# Shaping a minibinder against a putative pre-16S rRNA nuclease

The target was a putative pre-16S rRNA nuclease from Bordetella bronchiseptica. Its binding site comprised strands near the amino terminus, the loop joining them and parts of the neighbouring helices.

Target sequence: MPEETLLAFDFGEKKIGIAIGNTLTRQARPLEIIFSETRAARFGRIGQLLQEWQPQRAVVGLPLTLDGQEQPASARARRFANQLHGRFGLAVELVDERGSSMEAQQLLGTHAADDAVAAAVILQRYLDTLPQP

Starting minibinder, 65 residues: SYREIFRRILEYLRNFPPEDKLKWGKNFLELFKFEAFISGGNEEFRKQLELLEKLVEIYRKEAEQ

Structure prediction before any mutation:
Amino acid sequence: MPEETLLAFDFGEKKIGIAIGNTLTRQARPLEIIFSETRAARFGRIGQLLQEWQPQRAVVGLPLTLDGQEQPASARARRFANQLHGRFGLAVELVDERGSSMEAQQLLGTHAADDAVAAAVILQRYLDTLPQP
Amino acid sequence: SYREIFRRILEYLRNFPPEDKLKWGKNFLELFKFEAFISGGNEEFRKQLELLEKLVEIYRKEAEQ
């Protein structure tokens, strides 16, 4: 498997958590939380991160119901993934994010969610599914 | 094995410009620091962090030249 840099996105309407990882180390880490209120500002910052880190592809968390069904948040995440692809040419995979916020809270030892840590959980789970070399 | 991953990092970065070696070296170091945070770390992992810290310092000096 070629060495790739990946970003992961935990999309929300008010905040977007971002993580970075790579397939060489198979490790993820939190990178940034974007608090931008406008679409233009949000995608502007994402563009800067893409220029800085040059990921080969990205992962977007897909917020399913506990029984695995689509919900309105799922449609918003899919739209966000399509926007990443359309605006930047970025290859994007949607991944099941059920339980990622709870796991992030457990890692931090607090009730406060950190969206960047949640994104790192999502990315780490994705990396763990990849074939080992 | 962390020793194998370290060797692959060295080979991956071998032909990068000094500034890029430093940037990506720091990124690799932060990846392992986060893993140590979530896993609690152990002696072998601490040794790998030490290797990465030394690597980043080497790259820092190269970037200053």
């Amino acid at each position: 498997m070629p060495e790739e840099t990946l970003l992961a996105f935990d999309f929300g309407e008010k905040k977007i958590g971002i993580a970075i990882g790579n397939t060489l180390t198979r490790q993820a880490r939190p990178l940034e939380i974007i608090f931008s209120e406008t679409r233009a500002a949000r995608f502007g910052r994402i563009g800067q991160l893409l220029q800085e880190w040059q990921p080969q592809r990205a992962v977007v968390g897909l917020p399913l119901t506990l029984d695995g069904q689509e919900q309105p948040a799922s449609a918003r995440a899919r739209r966000f993934a399509n926007q990443l692809h359309g605006r930047f040419g970025l290859a994007v995979e949607l991944v099941d994010e059920r339980g990622s916020s709870m796991e992030a809270q457990q890692l931090l030892g607090t009730h406060a969610a950190d969206d960047a840590v949640a994104a790192a959980v999502i990315l780490q789970r994705y990396l763990d599914t990849l074939p080992q070399p | 094995s962390y020793r194998e991953i370290f060797r692959r990092i060295l080979e991956y970065l071998r032909n990068f410009p000094p500034e890029d070696k430093l940037k990506w070296g720091k990124n690799f170091l932060e990846l392992f620091k986060f893993e140590a945070f979530i896993s609690g770390g152990n002696e072998e992992f601490r040794k790998q962090l030490e290797l990465l810290e030394k690597l980043v310092e080497i790259y820092r000096k190269e970037a200053e030249q």

All structures and outcomes were computed rather than measured, with each edit's effect inferred from a predicted complex. Edits were made only in the binder. Each variant was built from and compared with the working design, meaning the best sequence up to that point.

## The first helix and the target's amino-terminal loops

The first variant combined p.Arg8Met and p.Phe32Asn and was predicted to bind much more weakly than the start. In the binder's first helix, Arg8 had formed a salt bridge with target Glu3 and touched target Leu24. In its second, Phe32 had covered target Thr25 and Gln27. The variant could not be placed reliably, and losing either the charge or the ring might have been responsible.

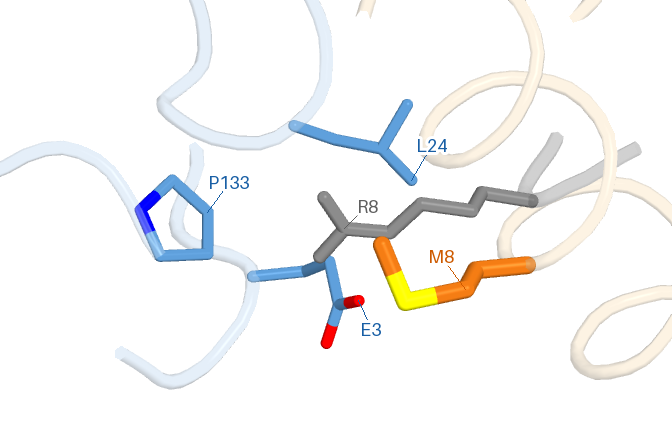
The p.Arg8Met edit overlaid on the earlier pose, with the old side chain gray, the new one orange and target Glu3, Leu24 and Pro133 blue. These views use one predicted model apiece and draw its polar contacts as dashes; the text counts only contacts that most of the models share.

Pairing p.Arg8Lys with p.Ile38Leu also weakened predicted binding greatly. Lysine retained the charge that had faced target Glu3, and leucine the hydrophobic bulk that had met target Leu107, yet no dependable complex emerged. Side-chain shape may have mattered at either position, since lysine lacks arginine's broad guanidinium group and leucine branches farther from the backbone than isoleucine.

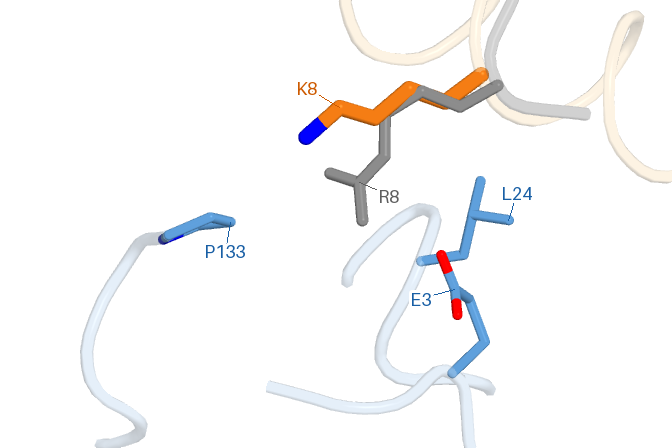
The p.Arg8Lys edit overlaid on the earlier pose, near target Glu3, Leu24 and Pro133.

## The second helix along the target's strands

With p.Asn27Asp and p.Glu30Asp, the binder was predicted to bind far more weakly. Its Asn27 had hydrogen-bonded to target Arg29 and rested against target Trp53, while its Glu30 lay beside the same arginine. Aspartate might seem a natural partner for arginine, but the new arrangement was too uncertain to explain the loss.

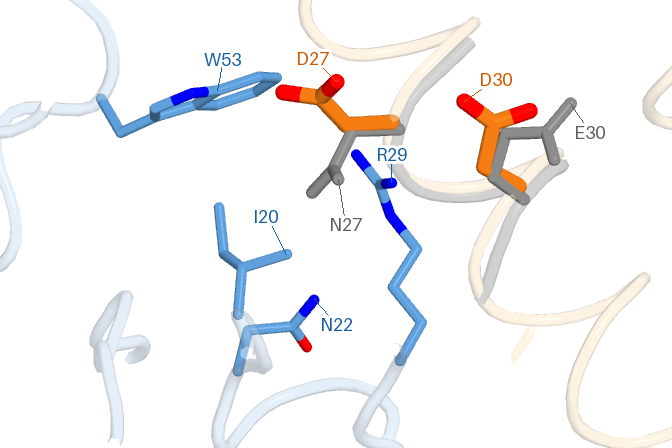
The p.Asn27Asp and p.Glu30Asp edits overlaid on the earlier pose, with target Ile20, Asn22, Arg29 and Trp53.

A large fall in predicted binding followed p.Phe28Thr, p.Glu30Thr and p.Phe34Thr. Binder Phe28 had contacted target Asn22 and Thr25, and binder Phe34 had lain over target Arg29 and Pro30. No reliable geometry was obtained. Threonine probably covered too little surface to replace the rings, and three β-branched residues could also have destabilized the helix.

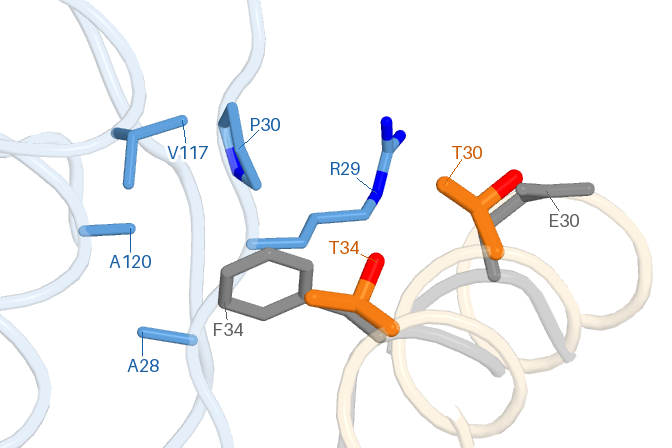
The p.Phe34Thr and p.Glu30Thr edits overlaid on the earlier pose, with target Arg29, Pro30, Val117 and Ala120.

The variant carrying p.Ile9Arg, p.Phe32Ile and p.Phe34Met was predicted to bind much more weakly. It put a charge where binder Ile9 had met the nonpolar target Leu24, and removed the rings beside target Gln27 and Pro30. Either change could have spoiled the fit, although the binder's position was too doubtful to tell.

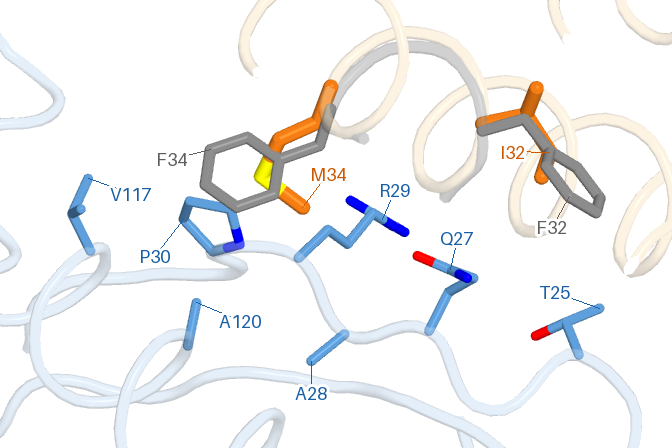
The p.Phe34Met and p.Phe32Ile edits overlaid on the earlier pose, with target Thr25, Gln27, Arg29 and Pro30.

Predicted binding likewise dropped steeply with p.Glu30Gln and p.Phe32Arg. The first neutralized an acid beside target Arg29, and the second replaced the ring on target Thr25 and Gln27 with a flexible cation. Added positive charge near the target's arginine was a possible cause, but there were no trustworthy new contacts to inspect.

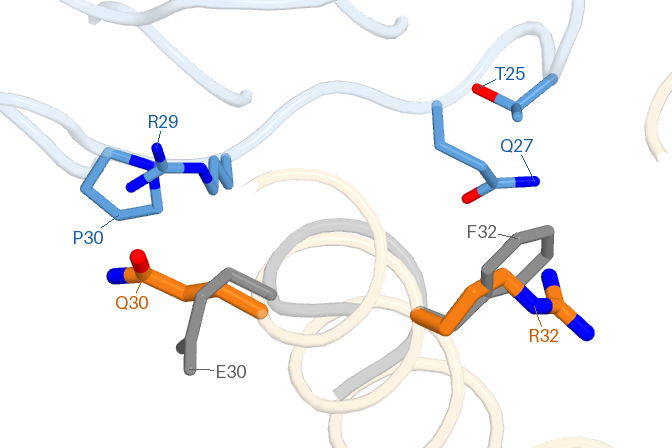
The p.Phe32Arg and p.Glu30Gln edits overlaid on the earlier pose, with target Thr25, Gln27, Arg29 and Pro30.

## Around target Glu3 and Glu52

Together, p.Arg8Asn and p.Lys23Met gave far weaker predicted binding. Neutral asparagine could not reproduce the salt bridge to target Glu3, and methionine lacked the amino group of binder Lys23, which had hydrogen-bonded to the backbone of target Glu52. Both losses were plausible causes, and the complex could not be modelled with confidence.

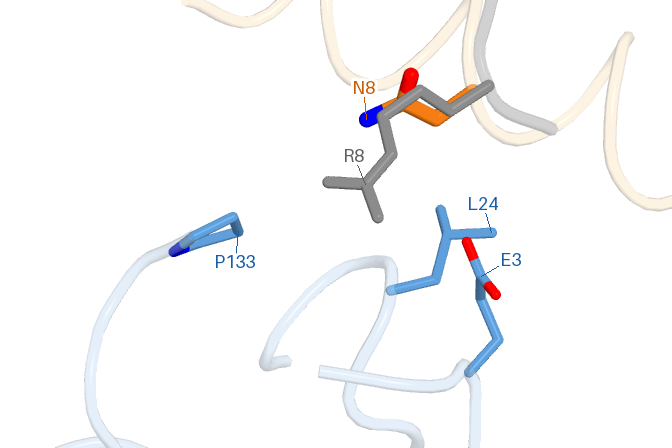
The p.Arg8Asn edit overlaid on the earlier pose, beside target Glu3, Leu24 and Pro133.

The next variant, p.Tyr12Ala with p.Phe28Gly, was also predicted to bind much more weakly. It removed one ring from target Glu3 and Leu24 and another from target Asn22 and Thr25, leaving no well-defined binding mode. Lost packing around these loops may have been compounded by glycine's tendency to loosen helices. The starting sequence remained the working design.

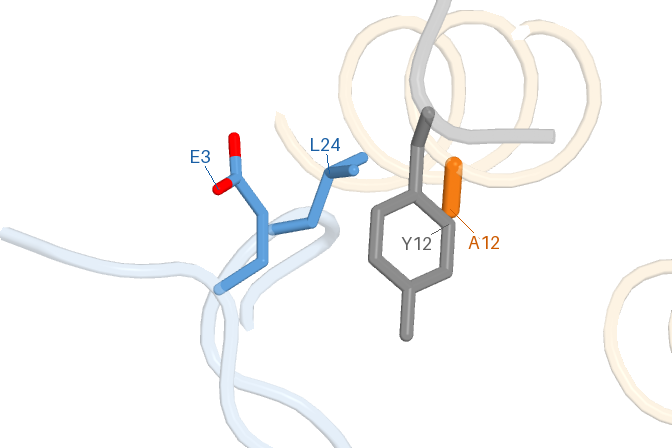
The p.Tyr12Ala edit overlaid on the earlier pose, beside target Glu3 and Leu24.

## Target Arg29 and the neighbouring helices

The variant carrying p.Glu30Asp and p.Glu35Gln was predicted to bind much more tightly, and both edits entered the working design. Binder Asp30 stayed against target Arg29. Binder Glu35 had hydrogen-bonded to target Gln27, whereas Gln35 leaned on that residue and bonded to target Gln124 and the backbone of target Ala28. An amide can donate hydrogen bonds as well as accept them, which may have suited this polar patch, although neither edit was tested alone. Binder Ile9, Phe37 and Phe45 also gained contacts with target Thr25, Leu108 and Gln27, respectively.

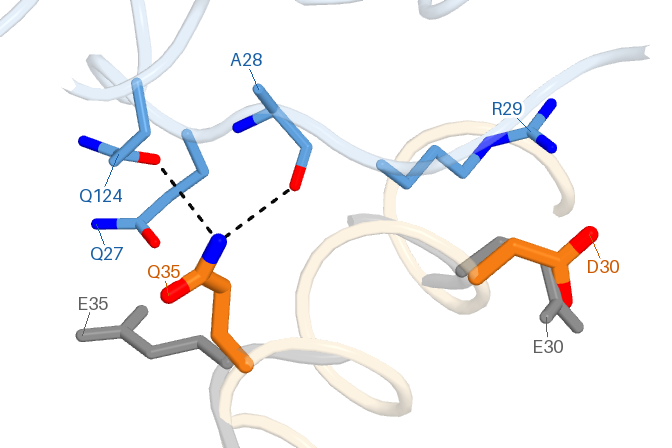
The p.Glu35Gln and p.Glu30Asp edits with target Gln27, Ala28, Arg29 and Gln124.

On this new background, p.Arg8Val and p.Asn27Gln sharply weakened predicted binding. Binder Arg8 had by now contacted only target Leu24, which a short valine might not reach. Glutamine kept the amide of binder Asn27 but added a methylene, perhaps misaligning it with target Arg29 and Trp53. Uncertain placement left both ideas unconfirmed.

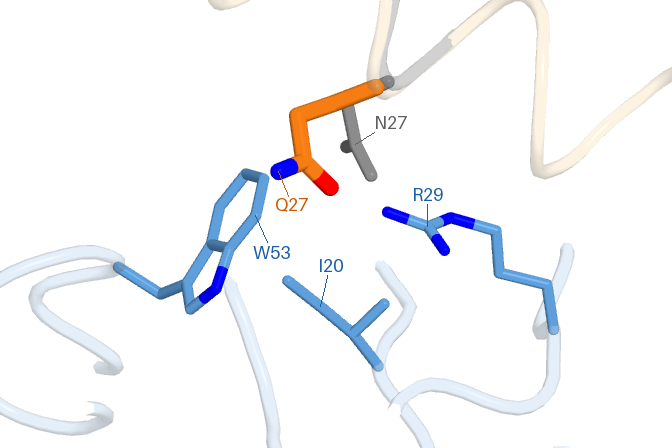
The p.Asn27Gln edit overlaid on the earlier pose, with target Ile20, Arg29 and Trp53.

Much weaker binding was also predicted for p.Phe34Tyr with p.Ile38Ala. One added a hydroxyl to the ring over target Arg29 and Pro30, and the other trimmed the side chain that had reached target Leu107. With no convincing complex, a poorly accommodated hydroxyl could not be distinguished from lost hydrophobic contact.

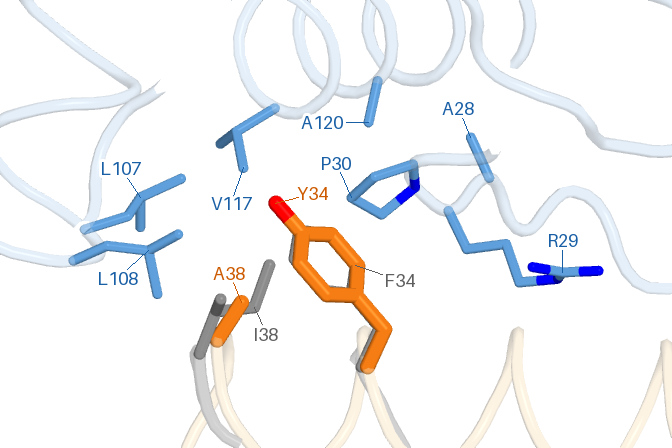
The p.Phe34Tyr and p.Ile38Ala edits overlaid on the earlier pose, with target Arg29, Pro30, Leu107 and Val117.

## From target Trp53 to Gln27

Introducing p.Lys23Glu and p.Phe32Leu made predicted binding far weaker. Binder Lys23 had engaged target Glu52 and Trp53, but glutamate found no lasting partner, possibly because the two acids repelled each other. Binder Leu32 lost target Thr25 and only grazed target Gln27. The disturbance extended further: binder Trp24 left target Thr5 and Trp53, and binder Asn27 lost its hydrogen bond to target Arg29.

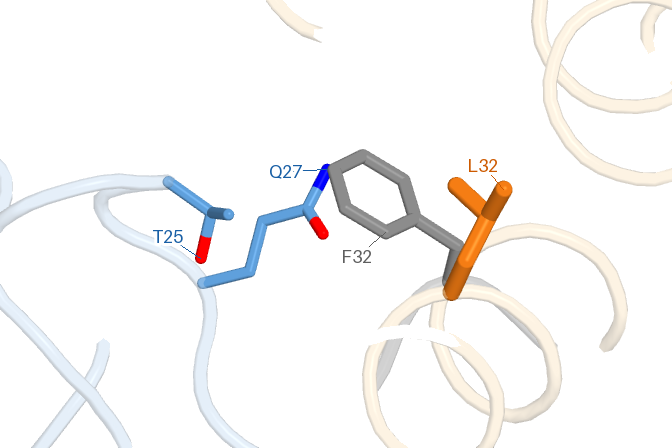
The p.Phe32Leu edit beside target Thr25 and Gln27.

The combination of p.Asn27Glu and p.Gln35Phe was predicted to bind much more weakly. It placed a longer, charged residue at the position facing target Arg29 and Trp53, and substituted a ring unable to hydrogen-bond to target Ala28 or Gln124. Either amide may have been needed, but the model did not settle on a clear arrangement.

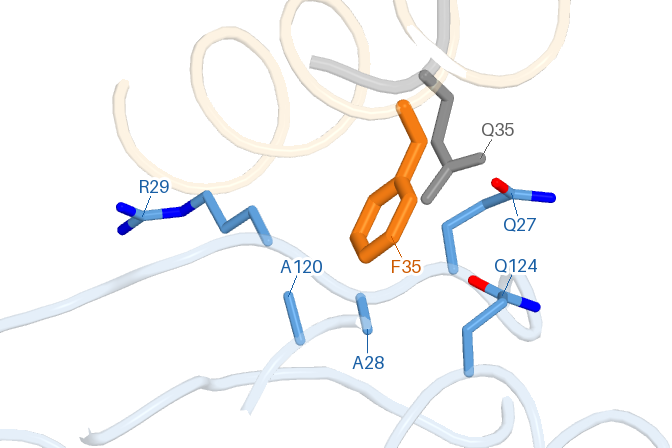
The p.Gln35Phe edit overlaid on the earlier pose, with target Gln27, Ala28 and Gln124.

When p.Asn27Glu was instead paired with p.Arg8Tyr, the variant was predicted to bind more weakly. Binder Glu27 formed a salt bridge with target Arg29 and touched target Ile20 and Trp53. However, binder Tyr8 scarcely reached target Leu24, and binder Phe45 lost target Gln27. A new ion pair thus did not guarantee a better interface overall.

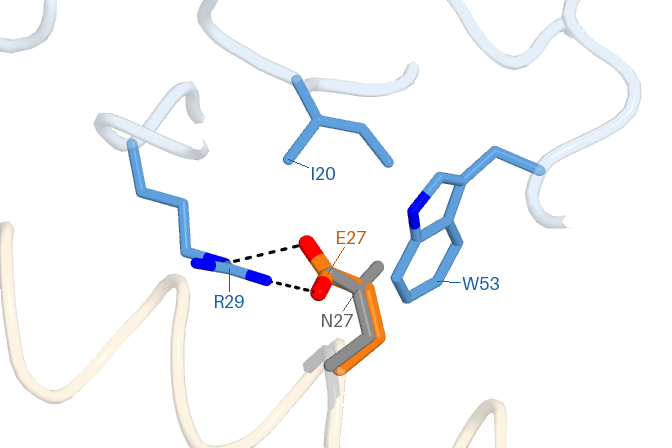
The p.Asn27Glu edit among target Ile20, Arg29 and Trp53.

Predicted binding also weakened with p.Lys23Tyr, p.Phe32Leu and p.Phe45Tyr. Binder Tyr23 hydrogen-bonded to target Glu52 and stayed against target Trp53, while binder Arg8 gained a bond to the backbone of target Leu24. Yet binder Leu32 again merely brushed target Gln27, and Tyr45, in the binder's third helix, no longer held that residue. Thinner packing there may have outweighed the gain.

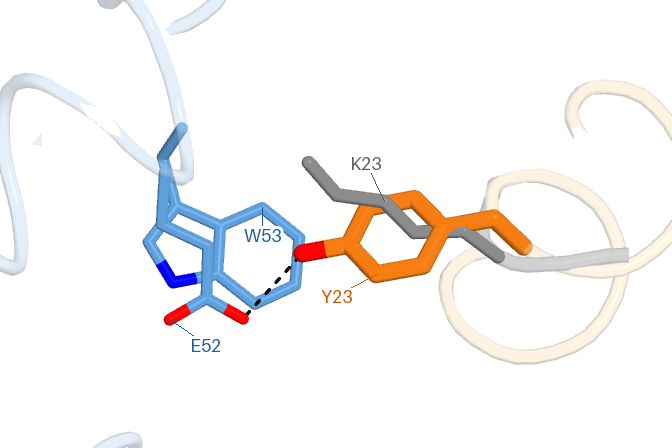
The p.Lys23Tyr edit beside target Glu52 and Trp53.

## The target's strands and connecting loop

A variant with p.Asn27Asp and p.Leu31His was predicted to bind far more weakly. Binder Asp27 made a salt bridge with target Arg29. Binder His31 kept leucine's contacts with target Gln27, Ala28 and Arg29, reached target Ile20 and hydrogen-bonded to the backbone of target Gln27. Meanwhile, binder Phe32 lost target Thr25, and binder Gln35 lost its bonds to target Ala28 and Gln124. The local gains apparently came at the neighbours' expense.

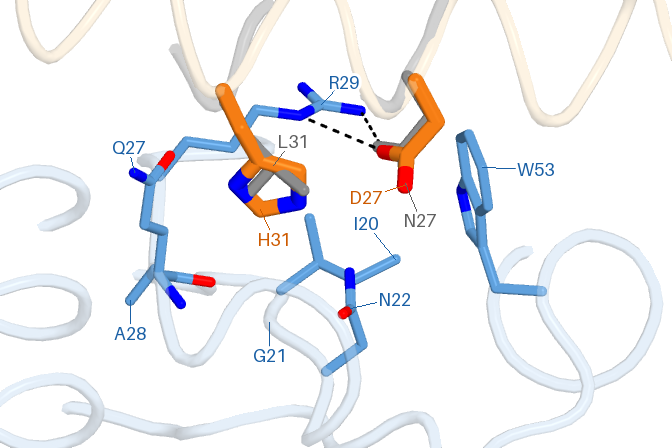
The p.Leu31His and p.Asn27Asp edits with target Ile20, Gln27, Ala28, Arg29 and Trp53.

With p.Ile5Thr and p.Leu31Ile, the binder was predicted to bind more tightly, and both edits were carried forward. Binder Thr5 retained the contact with target Thr25, while binder Ile31 kept target Gln27 and Arg29 but released target Ala28. Binder Phe34 now reached target Val117 and binder Gln35 added a hydrogen bond to target Gln27, although binder Phe37 lost target Leu108. The altered branching may have let the second helix settle differently, but its contribution was not isolated.

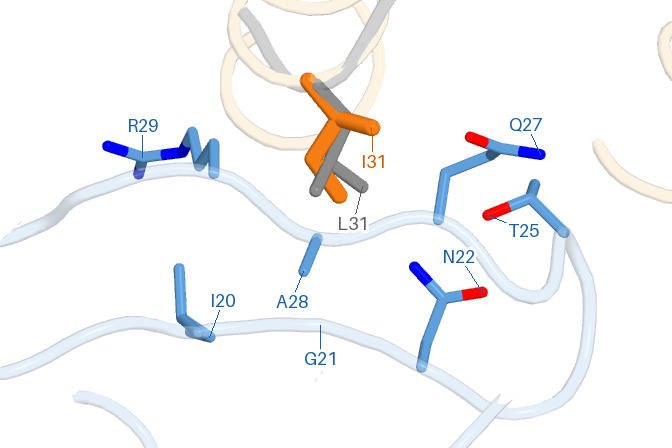
The p.Leu31Ile edit with target Ile20, Thr25, Gln27, Ala28 and Arg29.

Adding p.Arg14Lys, p.Phe28Tyr and p.Leu49Val tightened predicted binding, and all three joined the working design. Binder positions 14 and 49 had no consistent contact with the target before or after. Binder Phe28 had touched target Asn22, Leu24 and Thr25, whereas Tyr28 kept only the last, and binder Gln35 lost its hydrogen bond to target Gln27. The contacts did not explain the improvement.

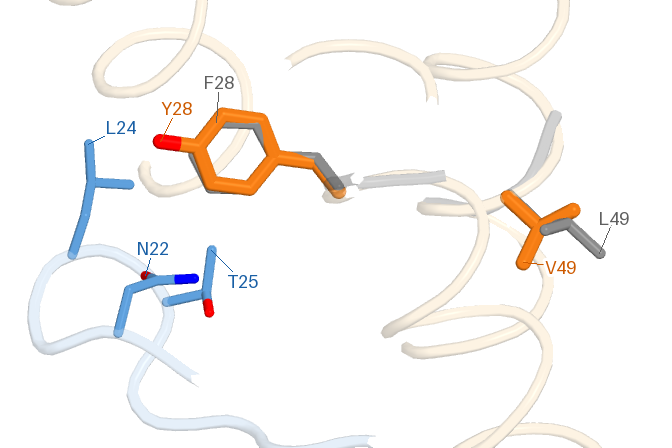
The p.Phe28Tyr and p.Leu49Val edits, shown with target Asn22, Leu24 and Thr25.

## The whole interface

The best design carried p.Ile5Thr, p.Arg14Lys, p.Phe28Tyr, p.Glu30Asp, p.Leu31Ile, p.Glu35Gln and p.Leu49Val. It was predicted to bind much more tightly than the start, through a confidently modelled interface.

Final sequence: SYRETFRRILEYLKNFPPEDKLKWGKNYLDIFKFQAFISGGNEEFRKQVELLEKLVEIYRKEAEQ

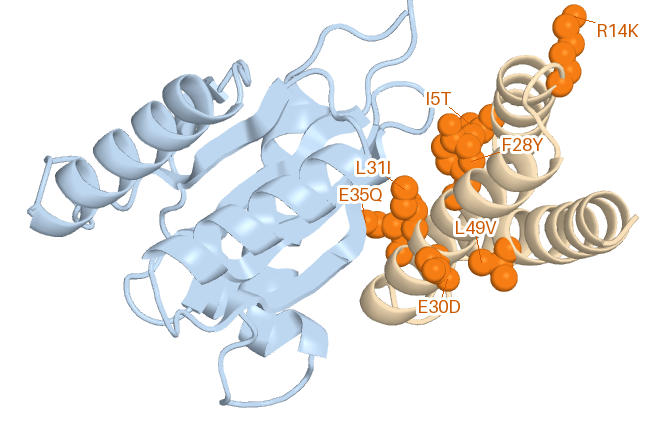
The final complex, with the target pale blue, the binder pale orange and side chains that differ from the start as orange spheres.

The predictions favored a binder whose second helix carried most of the interface. Its nonpolar contacts came from phenylalanine at 32 against target Thr25 and Gln27, phenylalanine at 34 against target Arg29, Pro30, Val117 and Ala120, and isoleucines at 31 and 38 against the target's strand and Leu107. Aromatic residues at binder positions 12, 24, 28 and 45 extended this surface.

The favored polar residues were glutamine at 35 for target Ala28 and Gln124, asparagine at 27 and aspartate at 30 beside target Arg29, lysine at 23 for the backbone of target Glu52, and arginine at 8 along target Leu24.

Because edits always came in groups, these preferences remained inferences. Within that limit, the predictions argued against removing the interface's aromatic rings, replacing binder Arg8, Lys23 or Asn27 even where a substitute looks similar, and adding a salt bridge or hydrogen bond at the cost of the surrounding contacts.